Reading the interface between a nanobody and a plant ACB domain

The starting design is a nanobody of 113 residues, set against the helices of an ACB domain-containing protein from flowering plants (Mesangiospermae). All structures and binding outcomes here come from computer prediction, and none from measurement.

Target sequence: MGLKEDFEEYAEKAKALPETQSTSNEDKLILYGLFKHATVGVANTARPGMCNMRERAKWDAWEAVKDKSKEEAMNDYITKVKQLQEEAAAAGAC

Starting nanobody: QVQLQESGGGLVQAGGSLRLSCAASGNTLSILSMGWYRQAPGKEREFVAAIGIFGRTEYADSVKGRFTISRDNAKNTVYLQMNSLKPEDTAVYYCASRGSGYWGQGTQVTVSS

Predicted starting complex, target first:
């Protein structure tokens, strides 16, 4: 099973990470940035203006990973989803 | 949530071409595999084409060789190029995110003889 297939698998699993306390807005932004870099590459759009703070935060998360290769972004995405799944399981067990 | 908006439908003569677009907005992390479906009056909705996030495609037998699905991940947009259109292609065409259950409002395609 290849890296792209693994990435797609974990992107599907990430849909099941609900808006619980175990998945913060910061974590959602990290996943967004890695996902965009893995599927698009370096951000080629202007940073959104102050009137669009949600879109601005998403763009900043995407820009923050610009120095990674697409392969690094895929691996880091997979690792992050695994961490969040483990944190969600631990919170439910306690 | 994800919003899907189709465009590009219309009236075209048999043998003609149309290009449909499906623009996605909102939570783009839930947009992985995308597809086109169609529903003619009095018929069940049927699969037309699908494309994965990295470009793998699938087509219904009835459209192979005539329709081409593509996507632009930077724009969160999926396209359906429809060539050699036939009257039996007349339907409402829906864009959908496969597995996530999001659907567009549909765009009418009418092929006259």
């Amino acid at each position: 099973m290849g890296l792209k297939e693994d990435f797609e698998e974990y992107a599907e699993k990430a849909k099941a990470l609900p808006e619980t306390q175990s998945t913060s807005n910061e974590d959602k932004l990290i996943l967004y940035g890695l996902f965009k870099h893995a599927t698009v590459g370096v951000a080629n759009t202007a940073r959104p203006g102050m009137c669009n703070m949600r879109e601005r935060a998403k763009w900043d998360a995407w820009e923050a990973v610009k120095d990674k290769s697409k392969e690094e972004a895929m691996n880091d995405y997979i690792t992050k989803v695994k961490q969040l799944q483990e944190e969600a399981a631990a919170a439910g067990a306690c | 949530q994800v919003q899907l908006q189709e465009s590009g439908g219309g009236l075209v003569q048999a043998g003609g071409s149309l290009r449909l677009s499906c623009a996605a907005s909102g939570n783009t992390l839930s947009i992985l595999s995308m597809g086109w479906y169609r529903q003619a009056p009095g018929k069940e909705r049927e699969f037309v084409a699908a494309i994965g996030i990295f470009g793998r495609t699938e087509y219904a037998d009835s459209v192979k060789g005539r329709f081409t699905i593509s996507r632009d991940n930077a724009k969160n947009t999926v396209y359906l190029q429809m060539n050699s259109l036939k009257p039996e292609d007349t339907a409402v065409y829906y864009c959908a995110s496969r597995g996530s259950g999001y659907w567009g409002q549909g765009t009418q395609v009418t092929v006259s003889s």

Residues are numbered sequentially along each chain, without an antibody numbering scheme. In the nanobody's CDR1 loop, Leu29 rests on target Tyr32 and Phe35, and Leu32 on target Ala11, Glu12, Lys15 and Phe35. In CDR2, Ile53 meets target Glu8 and Thr39, Phe54 lies against target Lys4, Phe7, Glu8 and Met74, and Arg56 forms salt bridges with target Glu5 and Glu8. Framework Asn73 hydrogen bonds to the backbone of target Thr39, and Ser100 in CDR3 to target Lys15.

Every mutation is in the nanobody. Each mutant is built on and compared with the current lead, which at first is the starting design.

What happens when Gly52 in CDR2 is changed to Arg?

Result: The mutant is predicted to bind better. Glycine has no stable contact with the target, whereas the long, positively charged arginine forms a salt bridge with target Glu8. Binder Arg56 gives up its own bridge to Glu8, so the gain may come from a better placed partner for that acid. Arg52 is carried forward.

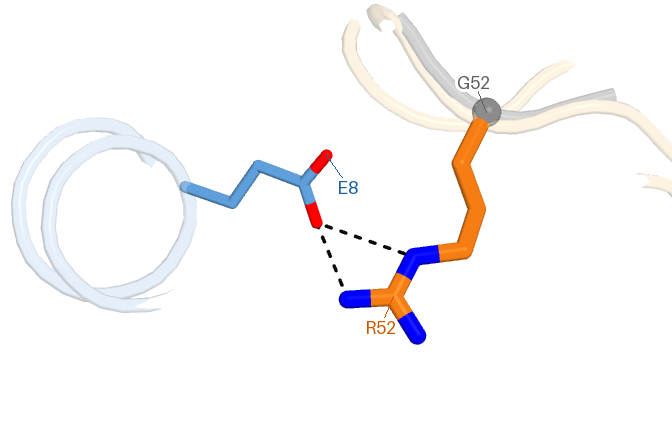
Gly52 to Arg beside target Glu8, with the old residue in gray, the new side chain in orange and target residues in blue. These views use one predicted model apiece and draw its polar contacts as dashes; the text goes by what most predictions agree on, which may be fewer bonds.

How does Leu29 to Asn, in CDR1, fare?

Result: The mutation is predicted to be tolerated, with little change either way. Asparagine lies against target Tyr32 and Phe35 just as leucine does. Since a polar side chain serves about as well, leucine probably gains little from these rings. The current lead keeps Leu29.

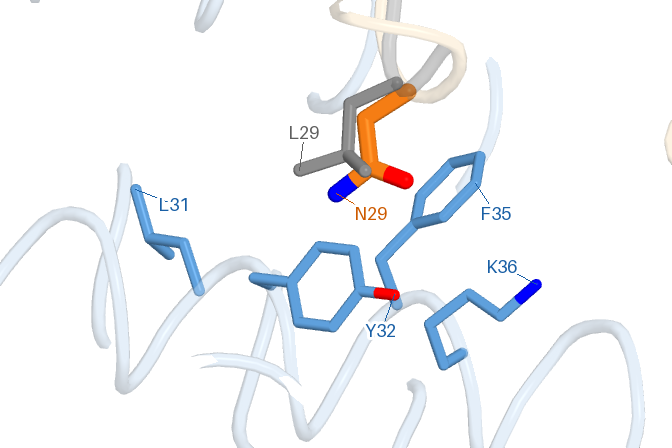
Leu29 to Asn near target Tyr32 and Phe35.

What follows from Arg52 to His together with Ile53 to His, both in CDR2?

Result: This pair is predicted to be severely damaging, and no reliable bound arrangement emerges. In the current lead, Arg52 pairs with target Glu8 while Ile53 touches Glu8 and Thr39. Histidine is shorter than arginine and mostly uncharged, and more polar than isoleucine, so either substitution could be responsible. Neither is kept.

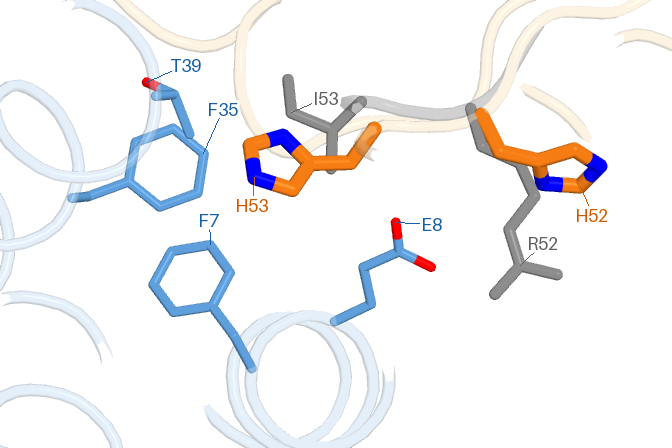
Arg52 to His and Ile53 to His, overlaid on the current lead's pose, with target Glu8, Phe35 and Thr39.

What about Leu29 to Ile in CDR1 with Ser100 to Tyr in CDR3?

Result: The mutant is predicted to bind far worse. The model cannot place it with confidence, so its contacts are unknown. Isoleucine changes the branching next to target Tyr32 and Phe35, and tyrosine puts a large ring where a small serine hydrogen bonds to target Lys15. Their effects cannot be separated, and both are dropped.

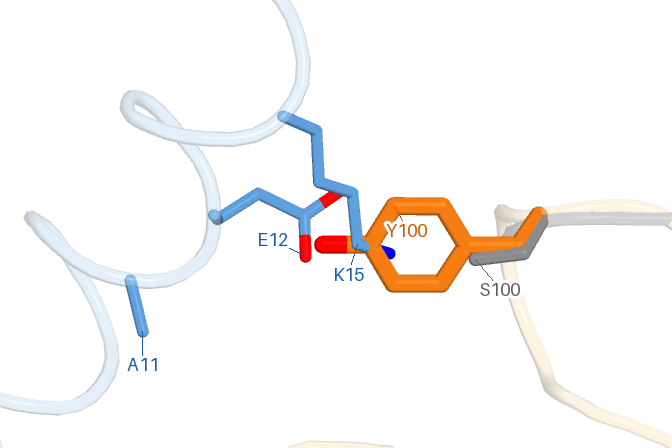
Ser100 to Tyr, overlaid on the current lead's pose, near target Ala11, Glu12 and Lys15.

How does the design respond to Leu32 to Tyr in CDR1?

Result: The change is computed to be highly unfavorable, leaving the binding position uncertain. Binder Leu32 sits among target Ala11, Glu12, Lys15 and Phe35. A rigid ring with a hydroxyl may be too large or too polar for that space. Leucine stays.

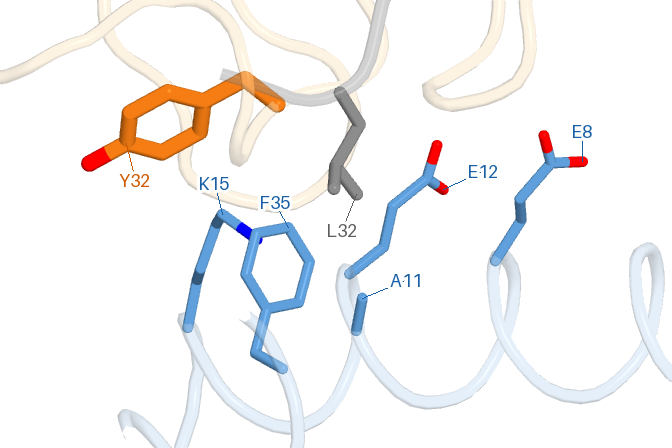
Leu32 to Tyr among target Ala11, Glu12, Lys15 and Phe35.

What does Thr28 to Tyr, also in CDR1, do?

Result: This mutation is predicted to be advantageous. Threonine makes no lasting contact, but tyrosine reaches target Tyr32 and Phe35 and hydrogen bonds to target Tyr77. Binder Leu29 leaves Tyr32 and Phe35 for target Ala11, Ala14 and Lys15. The likely benefit is that an aromatic side chain now covers the aromatic patch while leucine covers neighboring surface. The current lead now carries Tyr28 and Arg52.

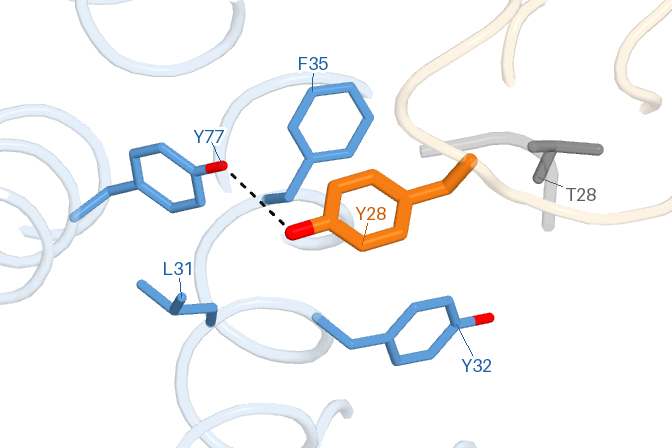
Thr28 to Tyr with target Tyr32, Phe35 and Tyr77.

With Tyr28 in place, what is the effect of Leu29 to Asn?

Result: Predicted binding is about the same. Asparagine keeps the contact with target Lys15 but loses Ala11 and Ala14, while binder Tyr28 gains packing against target Tyr77. These changes may offset each other. Leu29 is retained.

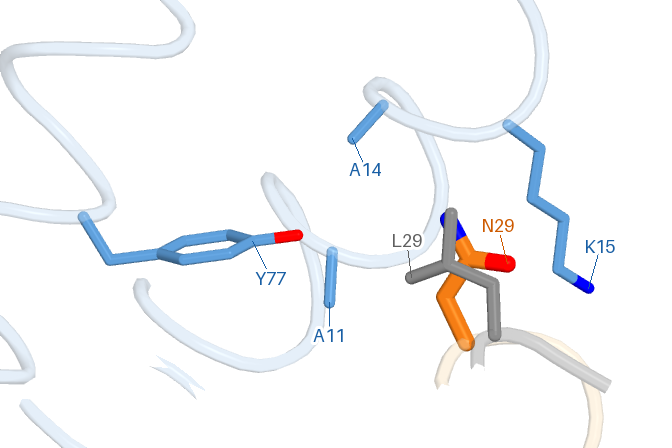
Leu29 to Asn near target Ala11, Ala14, Lys15 and Tyr77.

What happens with Phe54 to Asn in CDR2?

Result: Binding is predicted to be much worse, and the complex has no dependable geometry. In the current lead, Phe54 lies against target Lys4, Phe7, Glu8, Thr39 and Met74. The ring of Phe7, the side chain of Met74 and the carbon stems of the charged residues offer a largely nonpolar surface, which a short amide probably covers poorly. Phe54 stays.

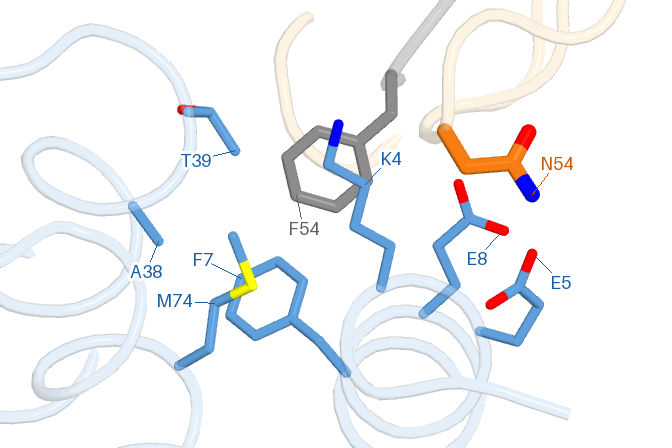
Phe54 to Asn, overlaid on the current lead's pose, with target Lys4, Phe7, Glu8, Thr39 and Met74.

How do Arg52 to Lys and Phe54 to Trp fare together in CDR2?

Result: The combination is computed to be unfavorable. Lysine touches target Glu8 but does not make arginine's salt bridge. Tryptophan keeps phenylalanine's neighbors and adds a hydrogen bond to the backbone of target Lys4, and binder Tyr28 gains packing on target Tyr77. However, binder Asn73 loses its bond to the backbone of target Thr39. The lost polar links may outweigh the gains, though neither mutation can be singled out. Both are discarded.

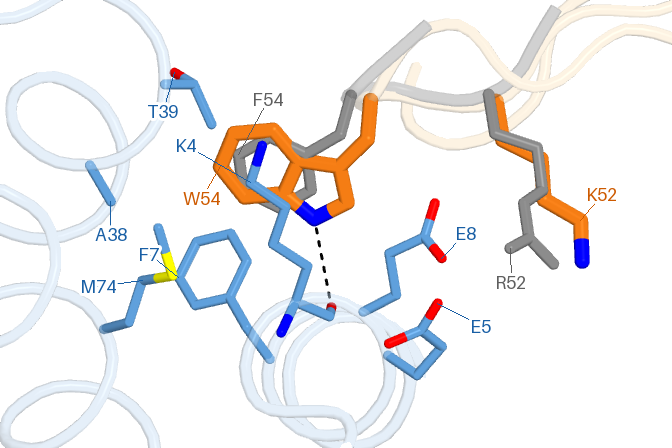
Arg52 to Lys and Phe54 to Trp with target Lys4, Phe7, Glu8, Thr39 and Met74.

What comes of Leu32 to Tyr in CDR1 plus Ser100 to Arg in CDR3?

Result: The mutant is predicted to bind far worse and finds no convincing placement. It replaces the leucine against target Ala11, Glu12 and Phe35, and puts a positive charge where serine bonds to the positive target Lys15. Repulsion is possible, but Leu32 to Tyr alone is already predicted to be severely damaging, so little can be concluded about Arg100. The current lead is unchanged.

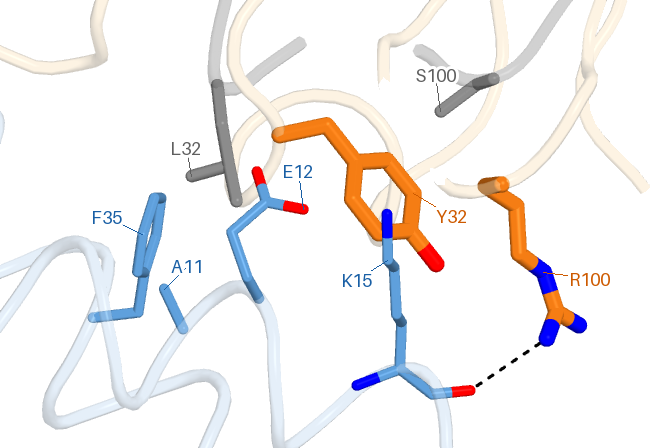
Leu32 to Tyr and Ser100 to Arg with target Ala11, Glu12, Lys15 and Phe35.

What is the effect of Leu29 to Val in CDR1?

Result: Valine is predicted to be damaging. It retains target Lys15 and loses Ala11 and Ala14, while binder Tyr28 gains packing on target Tyr77. The tolerated Asn29 shows the same pattern, so the contacts do not explain the difference. Valine's branching close to the backbone might suit the loop less well. Leu29 remains.

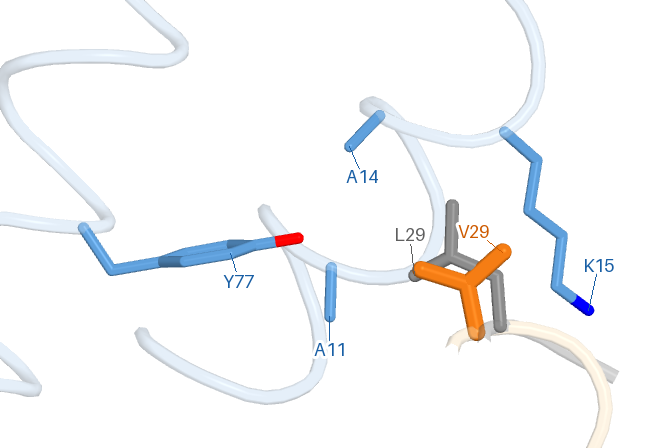
Leu29 to Val near target Ala11, Ala14, Lys15 and Tyr77.

What about Tyr28 to Pro in CDR1 with Phe54 to Leu in CDR2?

Result: Together they are computed to be very unfavorable, with no trustworthy model of the complex. Proline removes the ring on target Tyr32 and Phe35 and the bond to Tyr77, and it constrains the backbone. Leucine remains nonpolar but has less reach toward target Phe7 and Met74. This mutant cannot show how Leu54 would fare alone, and neither mutation is adopted.

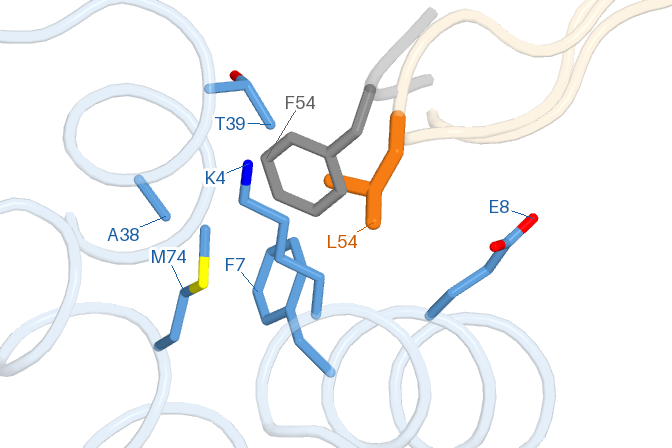
Phe54 to Leu with target Lys4, Phe7, Glu8, Thr39 and Met74.

How does the design take Phe54 to Gln in CDR2 with Ser100 to Ile in CDR3?

Result: A large loss of binding is predicted, and the nanobody's position is unresolved. Glutamine brings a polar amide to the surface around target Phe7 and Met74, echoing Asn54. Isoleucine lacks the hydroxyl that serine offers to target Lys15. Either could contribute, and both are left behind.

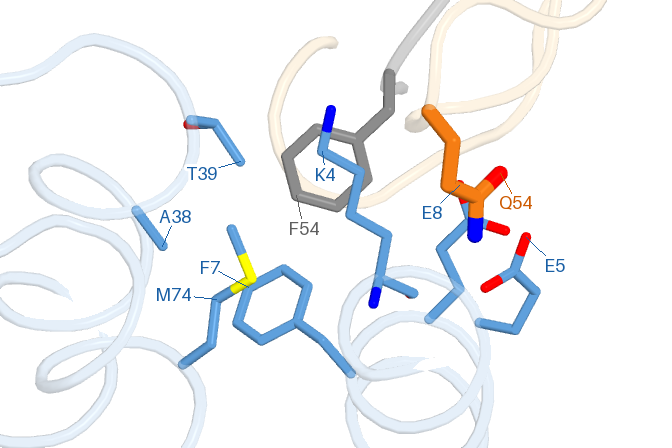
Phe54 to Gln, overlaid on the current lead's pose, with target Lys4, Phe7, Glu8 and Met74.

What follows from Phe54 to Met in CDR2 with Gly99 to Asn in CDR3?

Result: The pair is computed to be favorable. Flexible, nonpolar methionine keeps target Lys4, Phe7, Glu8 and Met74, lets go of Thr39, and hydrogen bonds through its backbone to Glu8. Where glycine has no regular contact, Asn99 hydrogen bonds to target Glu12 and, through its backbone, to Lys15. Binder Leu29 also gains target Phe35, and binder Arg52 adds packing on Glu8. The credit cannot be divided between the mutations, and both join Tyr28 and Arg52 in the current lead.

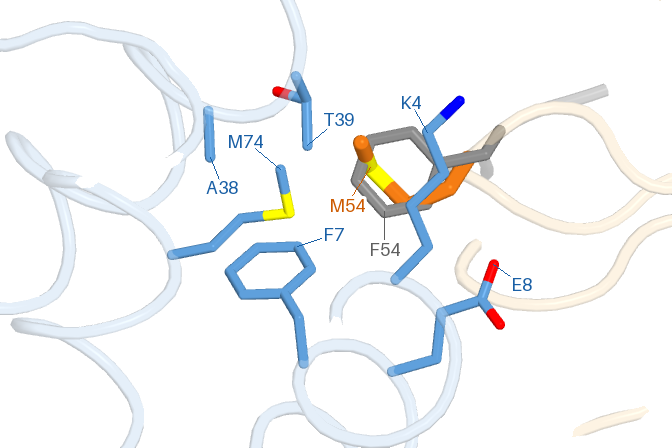
Phe54 to Met with target Lys4, Phe7, Glu8, Thr39 and Met74.

What happens when Tyr28 to Val in CDR1 is combined with Ile53 to Gly in CDR2?

Result: This mutant is predicted to bind much worse, with no clear way of docking. Valine shrinks the side chain covering target Tyr32 and Phe35, and glycine removes the one against target Glu8, Phe35 and Thr39. Lost packing around Phe35 is a plausible cause, although each mutation's share is unknown. Neither is carried forward.

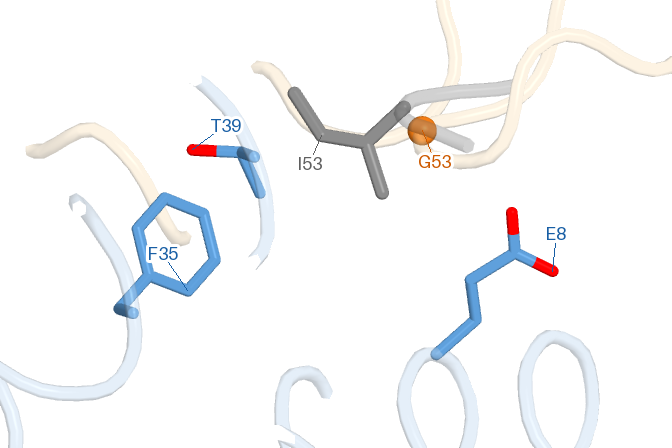
Ile53 to Gly, overlaid on the current lead's pose, with target Glu8, Phe35 and Thr39.

How does Tyr28 to Lys, in CDR1, fare alone?

Result: Lysine is predicted to be strongly damaging, and its contacts cannot be assigned. It can interact with aromatic rings, but its thin, charged chain probably cannot replace tyrosine's broad face against target Tyr32 and Phe35. Tyr28 stays.

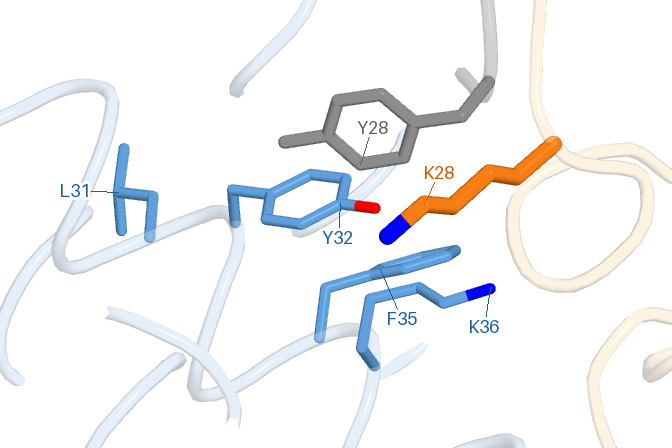
Tyr28 to Lys, overlaid on the current lead's pose, near target Tyr32, Phe35 and Lys36.

What does Leu32 to Arg do in CDR1?

Result: The mutation is computed to be very unfavorable, and no credible bound structure is found. Binder Leu32 touches target Ala11, Glu12 and Phe35. Although Glu12 might seem to invite a positive charge, arginine, like tyrosine, is larger and more polar than leucine. The site appears to prefer a compact nonpolar group, and Leu32 is kept.

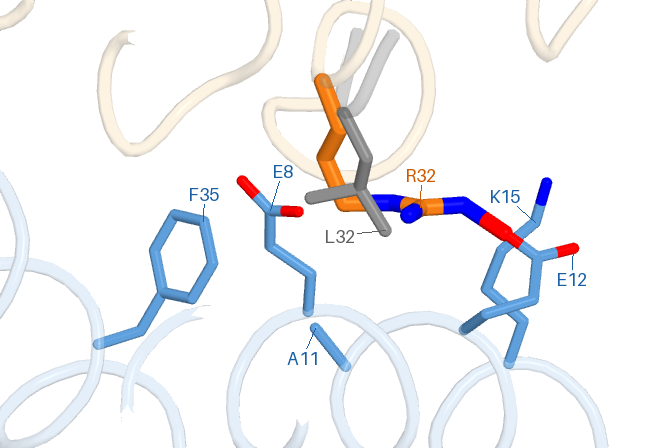
Leu32 to Arg among target Glu8, Ala11, Glu12, Lys15 and Phe35.

What is the effect of Tyr28 to Asn in CDR1?

Result: The mutant is predicted to bind far worse, without a well-defined placement. A small amide offers little surface to target Tyr32 and Phe35. Together with Lys28 and the original threonine, this suggests that the ring matters more here than the ability to hydrogen bond. The mutation is not kept.

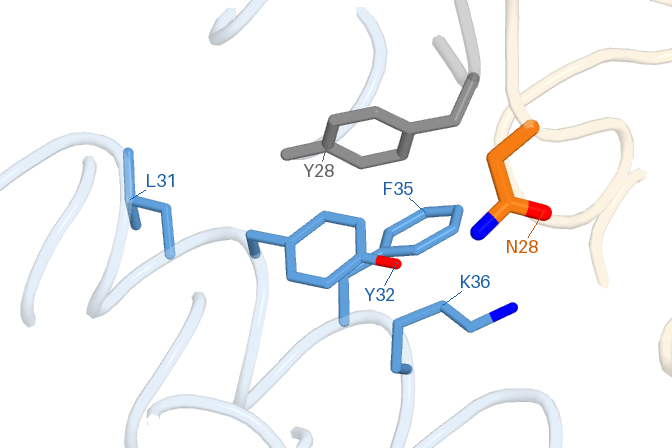
Tyr28 to Asn, overlaid on the current lead's pose, near target Leu31, Tyr32 and Phe35.

The best design overall carries Thr28 to Tyr, Gly52 to Arg, Phe54 to Met and Gly99 to Asn. It is predicted to bind far better than the starting design, and its interface is modelled with confidence.

Final nanobody: QVQLQESGGGLVQAGGSLRLSCAASGNYLSILSMGWYRQAPGKEREFVAAIRIMGRTEYADSVKGRFTISRDNAKNTVYLQMNSLKPEDTAVYYCASRNSGYWGQGTQVTVSS

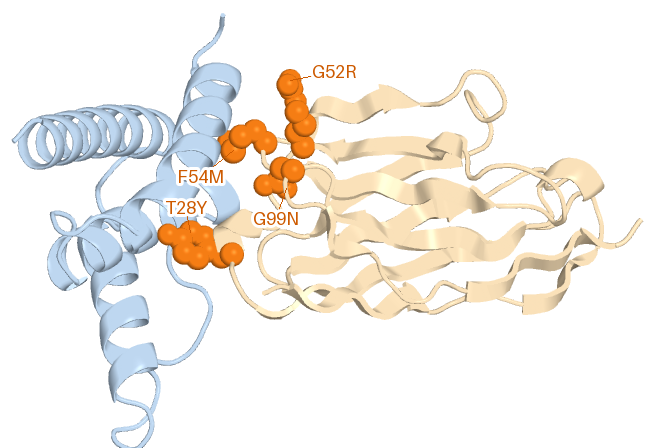
The whole final complex, with the target in pale blue, the nanobody in pale orange and side chains that differ from the start as orange spheres.

For this target, the predictions favor nonpolar cover over the helical face. That means tyrosine at binder position 28 against target Tyr32 and Phe35, leucine at 32 against target Ala11, Glu12 and Phe35, and a sizeable nonpolar side chain at 54, methionine or phenylalanine, against target Phe7 and Met74. Binder Ile53 adds packing on target Phe35 and Thr39, though it is never varied alone. Position 29 accepts leucine or asparagine, and does less well with valine.

Alongside that packing, the predictions favor polar partners: binder Arg52 for target Glu8, Arg56 for Glu5, Asn73 for the Thr39 backbone, and Asn99 for Glu12 and Lys15. Of these, only Arg52 has a predicted benefit shown by a single mutation. The changes to avoid are lysine or asparagine at 28, larger and more polar residues at 32, and a short amide at 54. Larger residues at 100 also warrant caution, although they appear only alongside other mutations.